# A two-helix binder for Saccharibacter peroxiredoxin

How does a small protein grip a patch that is oily in the middle and polar at the rim? Nonpolar side chains must fit closely enough to exclude water, while nearby charges and hydroxyls need a partner or access to solvent. This site on a peroxiredoxin from Saccharibacter poses that problem to an 86-residue minibinder.

Target sequence: MSVLMYDVGITLSDCSWERHHHAFTLACSFLALNRSVLIFAGGRSVLTLSEKMEGLDGALSDDLLKARQIPSLRELRDAIISLGGAFMACETGMKMAGLSSDDLMAGIRVRGMVSFLTEVGSHPIMTL

Starting binder: NKIEKMIKKVKKNMKALKKKLKKAIKKIRKEGKKNGADKKAVEKRIKALQRIMSMLLKDLQRLLKYLEKELKKQKKGGGGGKTKKQ

Backbone model:
Amino acid sequence: MSVLMYDVGITLSDCSWERHHHAFTLACSFLALNRSVLIFAGGRSVLTLSEKMEGLDGALSDDLLKARQIPSLRELRDAIISLGGAFMACETGMKMAGLSSDDLMAGIRVRGMVSFLTEVGSHPIMTL
Amino acid sequence: NKIEKMIKKVKKNMKALKKKLKKAIKKIRKEGKKNGADKKAVEKRIKALQRIMSMLLKDLQRLLKYLEKELKKQKKGGGGGKTKKQ
């Protein structure tokens, strides 16, 4: 696959569960509108890209989410990938969170901000 | 006109989203079989994806209904203008 230019970039830099739930819902919505999305997880946001997905602030319990028919953050992440969205883990963020590449879900690239900017080009970037 | 163009685009996006869902389900099952994954876990993942896709399609359907209602208003006003003045 040649270098893709994503239609929109989303960058995050904290470990807030609710902020990520909103951001991942936004990404799914862009994909439903046939707009490609690249998400750059900076800082401790990389925790959302780990297999365990632990250490997030303010997470609602799985029981509450199920009872209210709200998708889990993990379900939203998986949907983004299934719909053709992509994630990048910030290299510096990995160091901040104490994660190694083995902690990440399969297929996540560890890159710096320049790679993210390059793949979005002149298209909109949203910081949440 | 502008509303008609938006309706066409929403319908196109709904079709594309349904096609993406079918392809994603096939891929998830194919990869699950290849890797010897637990069948229950694979189907749970598919159900979760279907639920999210249903939410997205429902939102698109609401937008479509709104746009169709606005088009009716536009044609009603336009029809009146056509038969009366100017």

All structures and effects described here come from computation, and none was measured by experiment.

The target presents C28, A32 and L33 on one helical stretch, E75, L76, A79, S82 and L83 on another, and P71 in a loop. The binder meets them with two helices. Each step mutates the running best, initially the starting design, and is compared with it.

## The nonpolar center and its neighbors

Step 1 is I52Y, in binder helix 2, where the isoleucine rests against target P71, E75, L76 and A79. With the running best as the baseline, I52Y lowers predicted affinity. The tyrosine reaches target C28 but leaves E75, and binder M55 and L56 lose their contacts, although binder A24 settles against target S82. The ring probably takes up too much room for its neighbors to stay seated. Isoleucine remains.

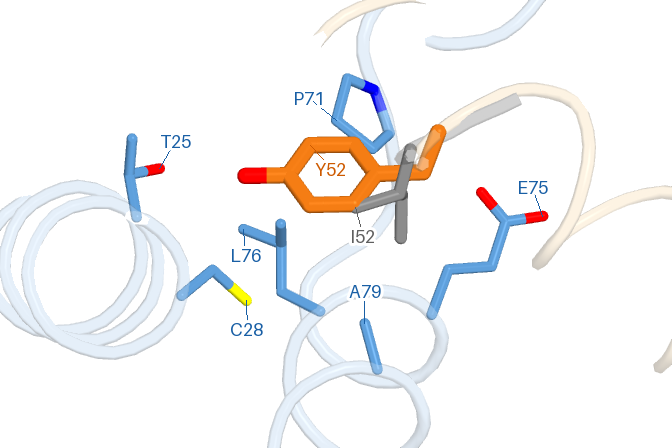
I52Y near target C28, P71, L76 and A79, with the old side chain gray, the new one orange and target residues blue. The close-ups each come from a single predicted structure, whose polar contacts are dashed; the text follows the consensus of the predictions, so the two can differ.

Step 2 combines A24E, L56D and L60D. Binder L56 lies on target C28 and A32, while A24 in helix 1 grazes target S82 and L60 in helix 2 grazes target A32 and L33. These mutations are expected to weaken the complex greatly, and they are dropped. No reliable bound arrangement emerges. Stripping water from carboxylates against a nonpolar surface is costly, which is a plausible cause, though the three effects cannot be separated.

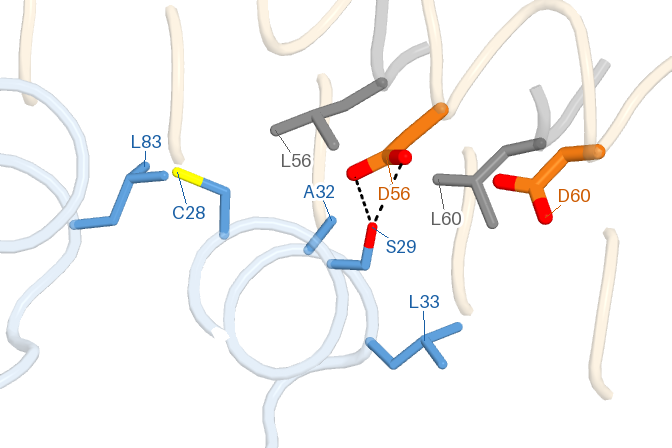
L56D and L60D near target C28, A32 and L33.

Step 3 brings A24Q, A48D and L56I. Binder A48, in helix 2, touches target E75, while A24 and L56 sit as before, by target S82 and on C28 and A32. Carrying these mutations, the binder is predicted to attach less firmly. The glutamine and isoleucine keep their predecessors' contacts, and binder R45 gains a hydrogen bond to target S82. The aspartate, however, puts negative charge beside target E75. Repulsion is a reasonable suspect, but an unproven one, and none of the three is kept.

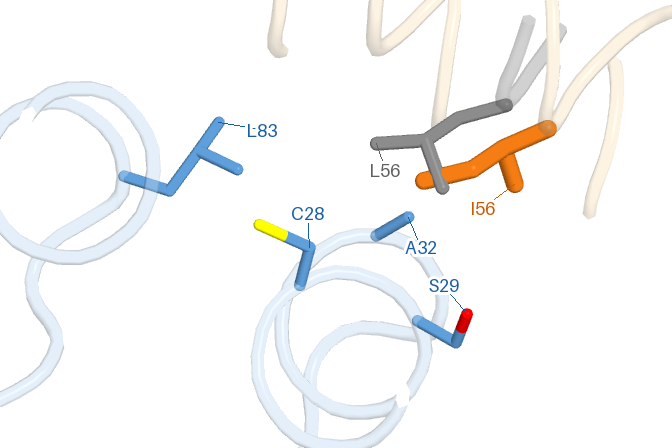
L56I near target C28, S29, A32 and L83.

## The polar rim at target S82 and E75

Step 4 tests A24H alone, replacing the binder alanine that just brushes target S82. Compared with the running best, the variant's predicted binding is worse. Yet the histidine both presses against S82 and hydrogen-bonds to it, so the contacts do not explain the loss. One general lesson may apply: a hydrogen bond at an exposed edge often just replaces a bond to water. Alanine stays.

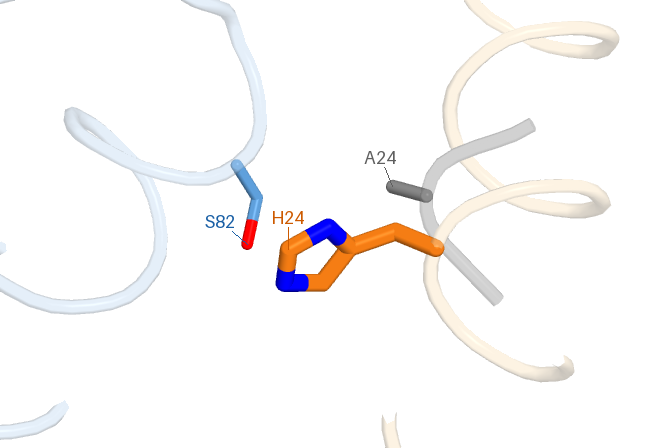
A24H beside target S82.

Step 5 joins I28M, A48R and L60M. Binder I28, in helix 1, lightly touches target S82, A48 meets target E75, and L60 skims target A32 and L33. Per the model, the set probably impairs recognition, so it is discarded. M28 has no lasting contact, M60 brushes only A32, and R48 lies against E75 without forming a salt bridge. Opposite charges need suitable geometry to pair, and the longer side chains may simply fit less well.

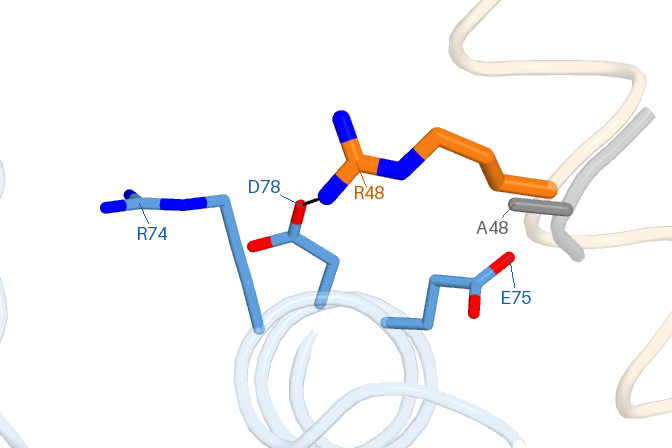
A48R near target R74, E75 and D78.

Step 6 is A48S, which adds a hydroxyl to the binder methyl group facing target E75. Predicted affinity stays about at baseline. The serine keeps that contact and hydrogen-bonds to E75. Elsewhere, binder K20 and R45 form hydrogen bonds to target N34 and S82, respectively, and binder L49 reaches target L83. A small polar residue appears tolerable here, but the extra contacts bring no clear benefit, and A48 is retained.

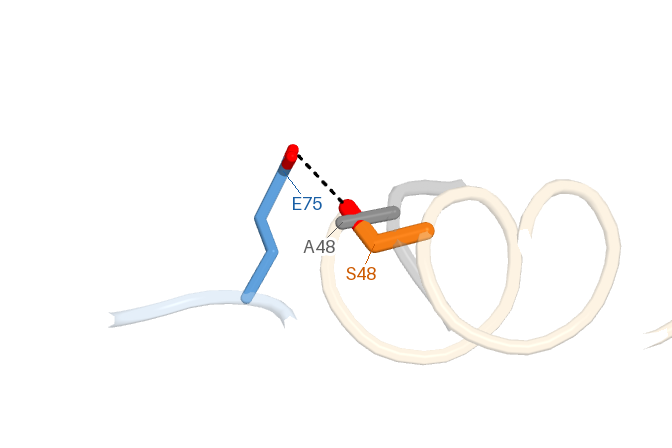
A48S beside target E75.

## Along binder helix 2

Step 7, L56G, removes the binder side chain that covers target C28 and A32. The mutation is expected to weaken the complex and is not adopted. Glycine makes no steady contact, binder L49 leaves target S82, and binder I52 leaves target A79. New contacts from binder K20 and I28 do not compensate. Lost nonpolar burial is the likely cost, perhaps compounded by glycine's tendency to loosen helices.

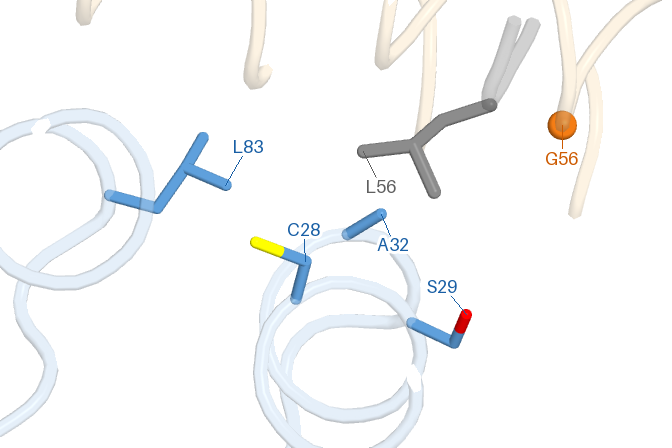
L56G near target C28, S29, A32 and L83.

Step 8, R62E, reverses the charge of a binder residue with no regular target contact. Carrying R62E, the binder is predicted to attach about as firmly as before. The glutamate also stays clear of the target, which probably explains the indifference, and binder A24 moves against target S82 without evident gain. The running best keeps R62.

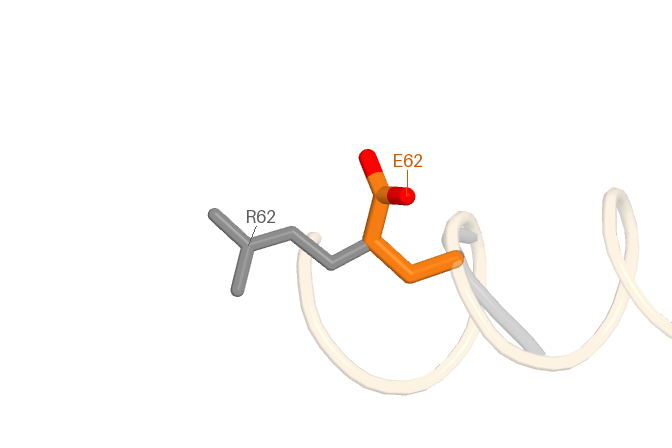
R62E, with no target residue close enough to be drawn.

Step 9 is M53F, at a binder methionine that leans on target L83. Set against the running best, the variant's computed binding is roughly equivalent. Phenylalanine meets the same leucine and finds no further partner. There seems to be room for a ring but no reward for it, and the mutation is not carried forward.

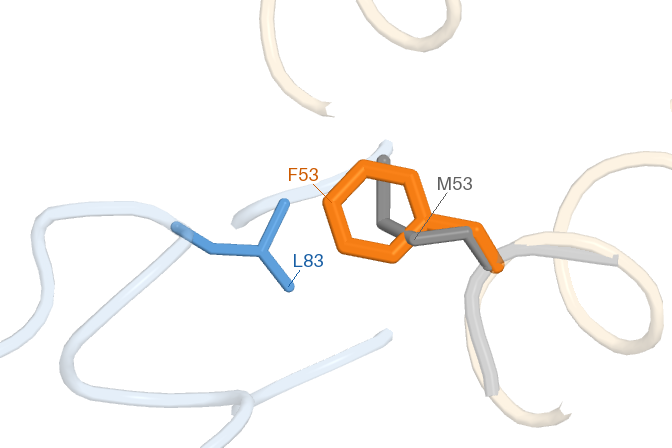
M53F beside target L83.

Step 10, A48Y, puts a large aromatic group where the binder alanine touches target E75. Per the model, this probably impairs recognition. The tyrosine contacts E75, but binder I52 no longer does, suggesting that the bulk disturbs the neighboring fit. Alanine stays. With serine tolerated, and aspartate and arginine each belonging to a set predicted to bind worse, this position seems to suit small, uncharged residues.

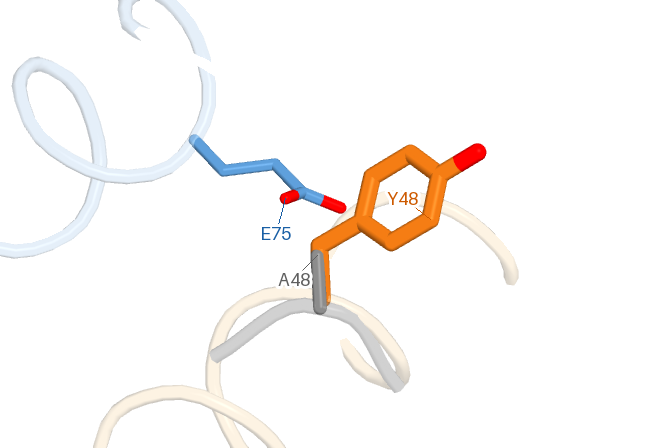
A48Y beside target E75.

## Helix 1 and positions across the binder

Step 11 combines N13S, E31D and K40A. Binder N13, in helix 1, rests on target L33, whereas E31 in helix 1 and K40 in helix 2 have no steady target contact. Relative to the running best, the set raises predicted affinity, and all three mutations are carried forward. S13 lightly touches target A32 and L33, while D31 and A40 stay off the interface. A smaller polar group may sit more easily beside these nonpolar residues, but the contacts offer no clear explanation, and no single mutation can take the credit.

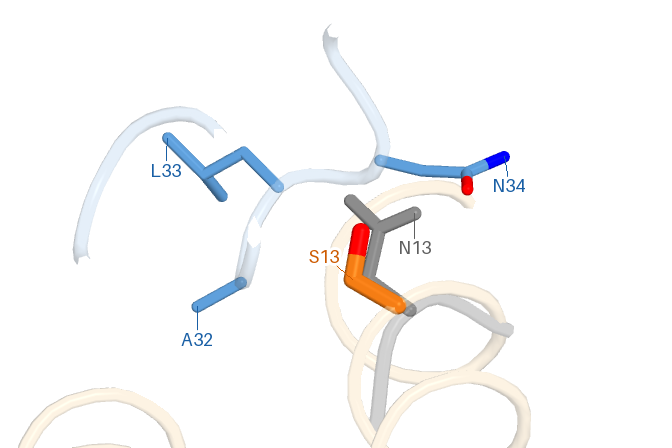
N13S near target A32, L33 and N34.

Step 12 is K72P, at a lysine in binder helix 2 that does not engage the target. The mutation is expected to leave the complex essentially unchanged, and it is not kept. The proline makes no contact either. Proline usually disrupts helices, but this position probably lies too far along from the binding face for that to matter. An unchanged binding prediction does not show that the fold is equally stable.

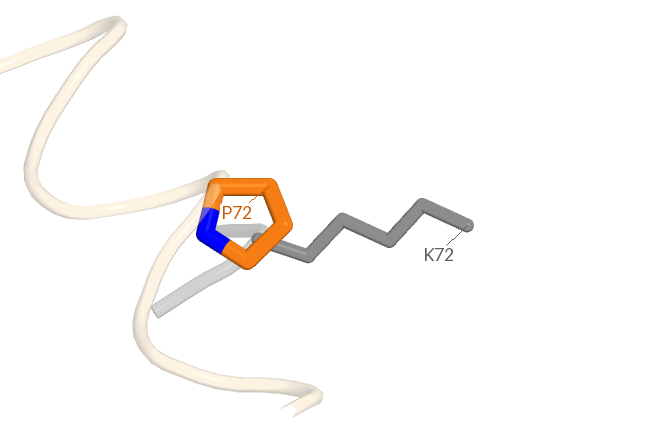
K72P, with no target residue near enough to be shown.

Step 13 makes I28F, R51E and L56A together. Binder I28 grazes target S82, R51 forms a salt bridge with target E75, and L56 covers target C28 and A32. With these mutations, the binder is predicted to attach far less firmly, and they are set aside. The model finds no trustworthy placement on the target. R51E would turn attraction into repulsion and L56A would remove nonpolar bulk, but their shares, and that of I28F, are unknown.

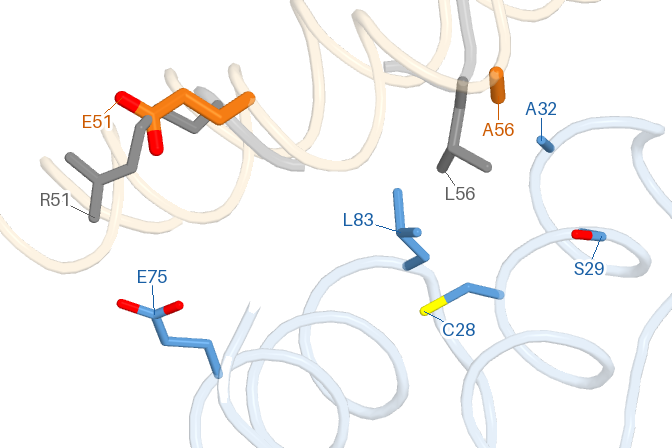
L56A and R51E near target C28, A32, E75 and L83.

Step 14 combines S13A, K20Q and L60V. Binder S13 and L60 both skim target A32 and L33, while K20, in helix 1, hydrogen-bonds to the backbone of target L31 and lies against target L83. The variant's modelled binding is worse than that of the running best, which stands. A13 rests on L33, and V60 keeps its light contacts. Q20 still touches L83 but now bonds to that residue's backbone instead of L31's. The shorter, neutral side chain may be a poorer anchor, though this step does not isolate it.

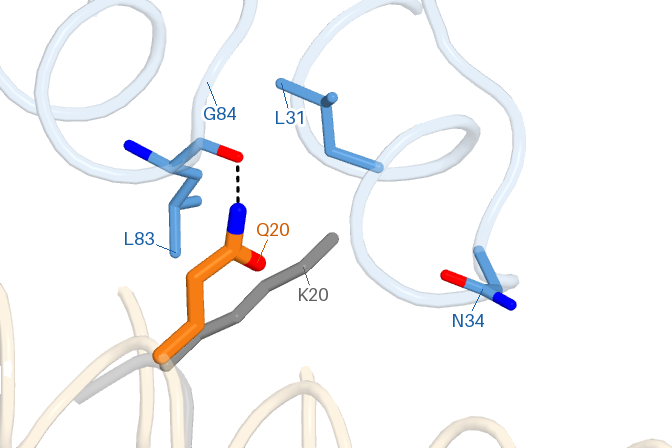
K20Q near target L31, N34, L83 and G84.

## Around target S82 and L83

Step 15, A24G, removes the binder methyl group that brushes target S82. Per the model, this probably impairs recognition, so alanine is retained. Glycine has no steady contact and may also make helix 1 less stable. Since histidine also lowers predicted binding here, alanine seems to offer a useful balance of small size and helix preference.

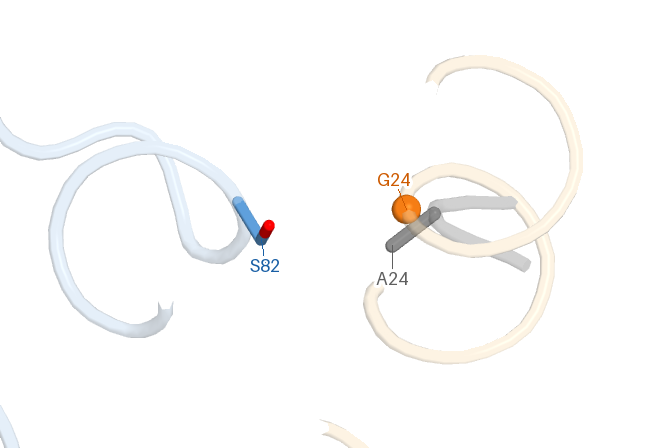
A24G beside target S82.

Step 16 is K44A, at a lysine in binder helix 2 with no persistent target contact. Against the running best, K44A keeps predicted affinity about level. The alanine likewise touches nothing on the target, so the charge here probably contributes little to binding. The mutation is not adopted.

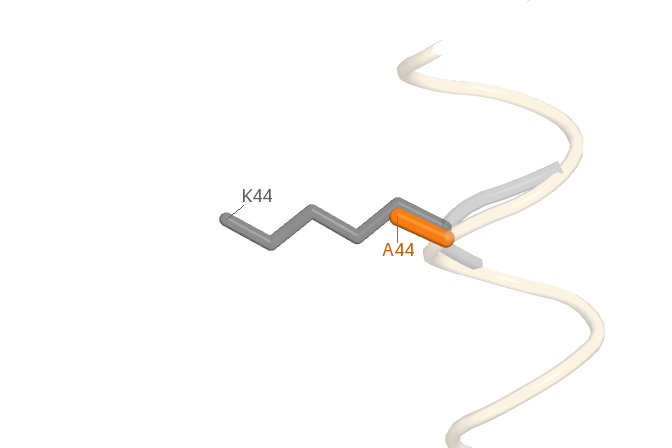
K44A, with no target residue within drawing range.

Step 17, M53V, shortens the binder side chain that leans on target L83. The mutation is expected to strengthen the complex, and it joins the running best. Valine keeps the L83 contact, binder A24 settles against target S82, and binder K20 stops touching L83. A compact side chain may let the helices seat better, an advantage that neither methionine nor phenylalanine would offer. The A24 contact is unlikely to be the whole reason, since it also appears in steps 1 and 8 without an overall gain.

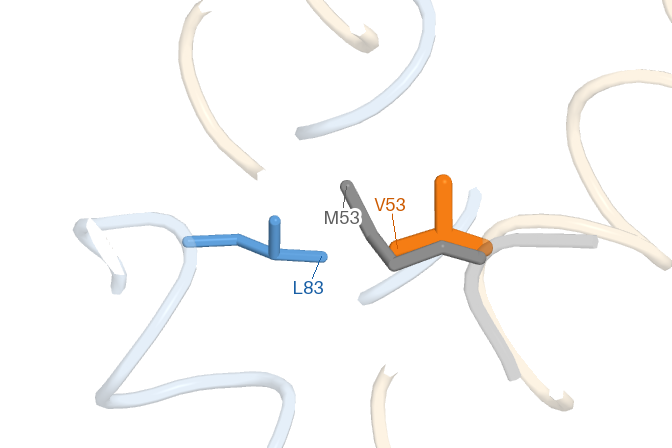
M53V beside target L83.

## What the site asks of a binder

The best design overall carries N13S, E31D, K40A and M53V. It is predicted to bind far better than the starting design, with a confidently modelled interface.

Final binder: NKIEKMIKKVKKSMKALKKKLKKAIKKIRKDGKKNGADKAAVEKRIKALQRIVSMLLKDLQRLLKYLEKELKKQKKGGGGGKTKKQ

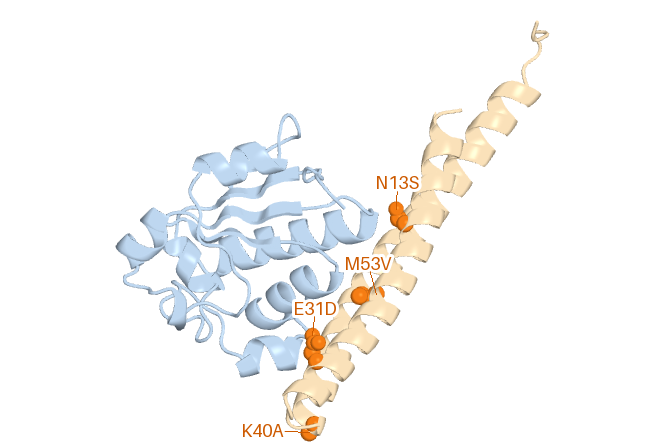
The whole final complex, with the target pale blue, the binder pale orange and side chains that differ from the start as orange spheres.

The predictions favor a closely fitted aliphatic center. Binder I52 spans target P71, E75, L76 and A79, L56 covers target C28 and A32, and a compact valine at binder position 53 meets target L83. Binder L17, L49 and M55, never mutated here, extend this surface over target A32 and L83, A79 and S82, and P71, respectively.

At the rim, the favored design pairs binder R51 with target E75 and binder K20 with the backbone of target L31, although neither is tested alone. Small side chains suit the other edge positions: alanine at binder 24, alanine or serine at binder 48 and, less certainly, serine at binder 13.

The predictions argue against tyrosine at binder 48 or 52, histidine at 24, and glycine at 24 or 56. Combined mutations also caution against acidic residues facing the nonpolar patch or target E75. Throughout, the model favors side chains that fit the available space, and an added hydrogen bond is no guarantee of stronger predicted binding.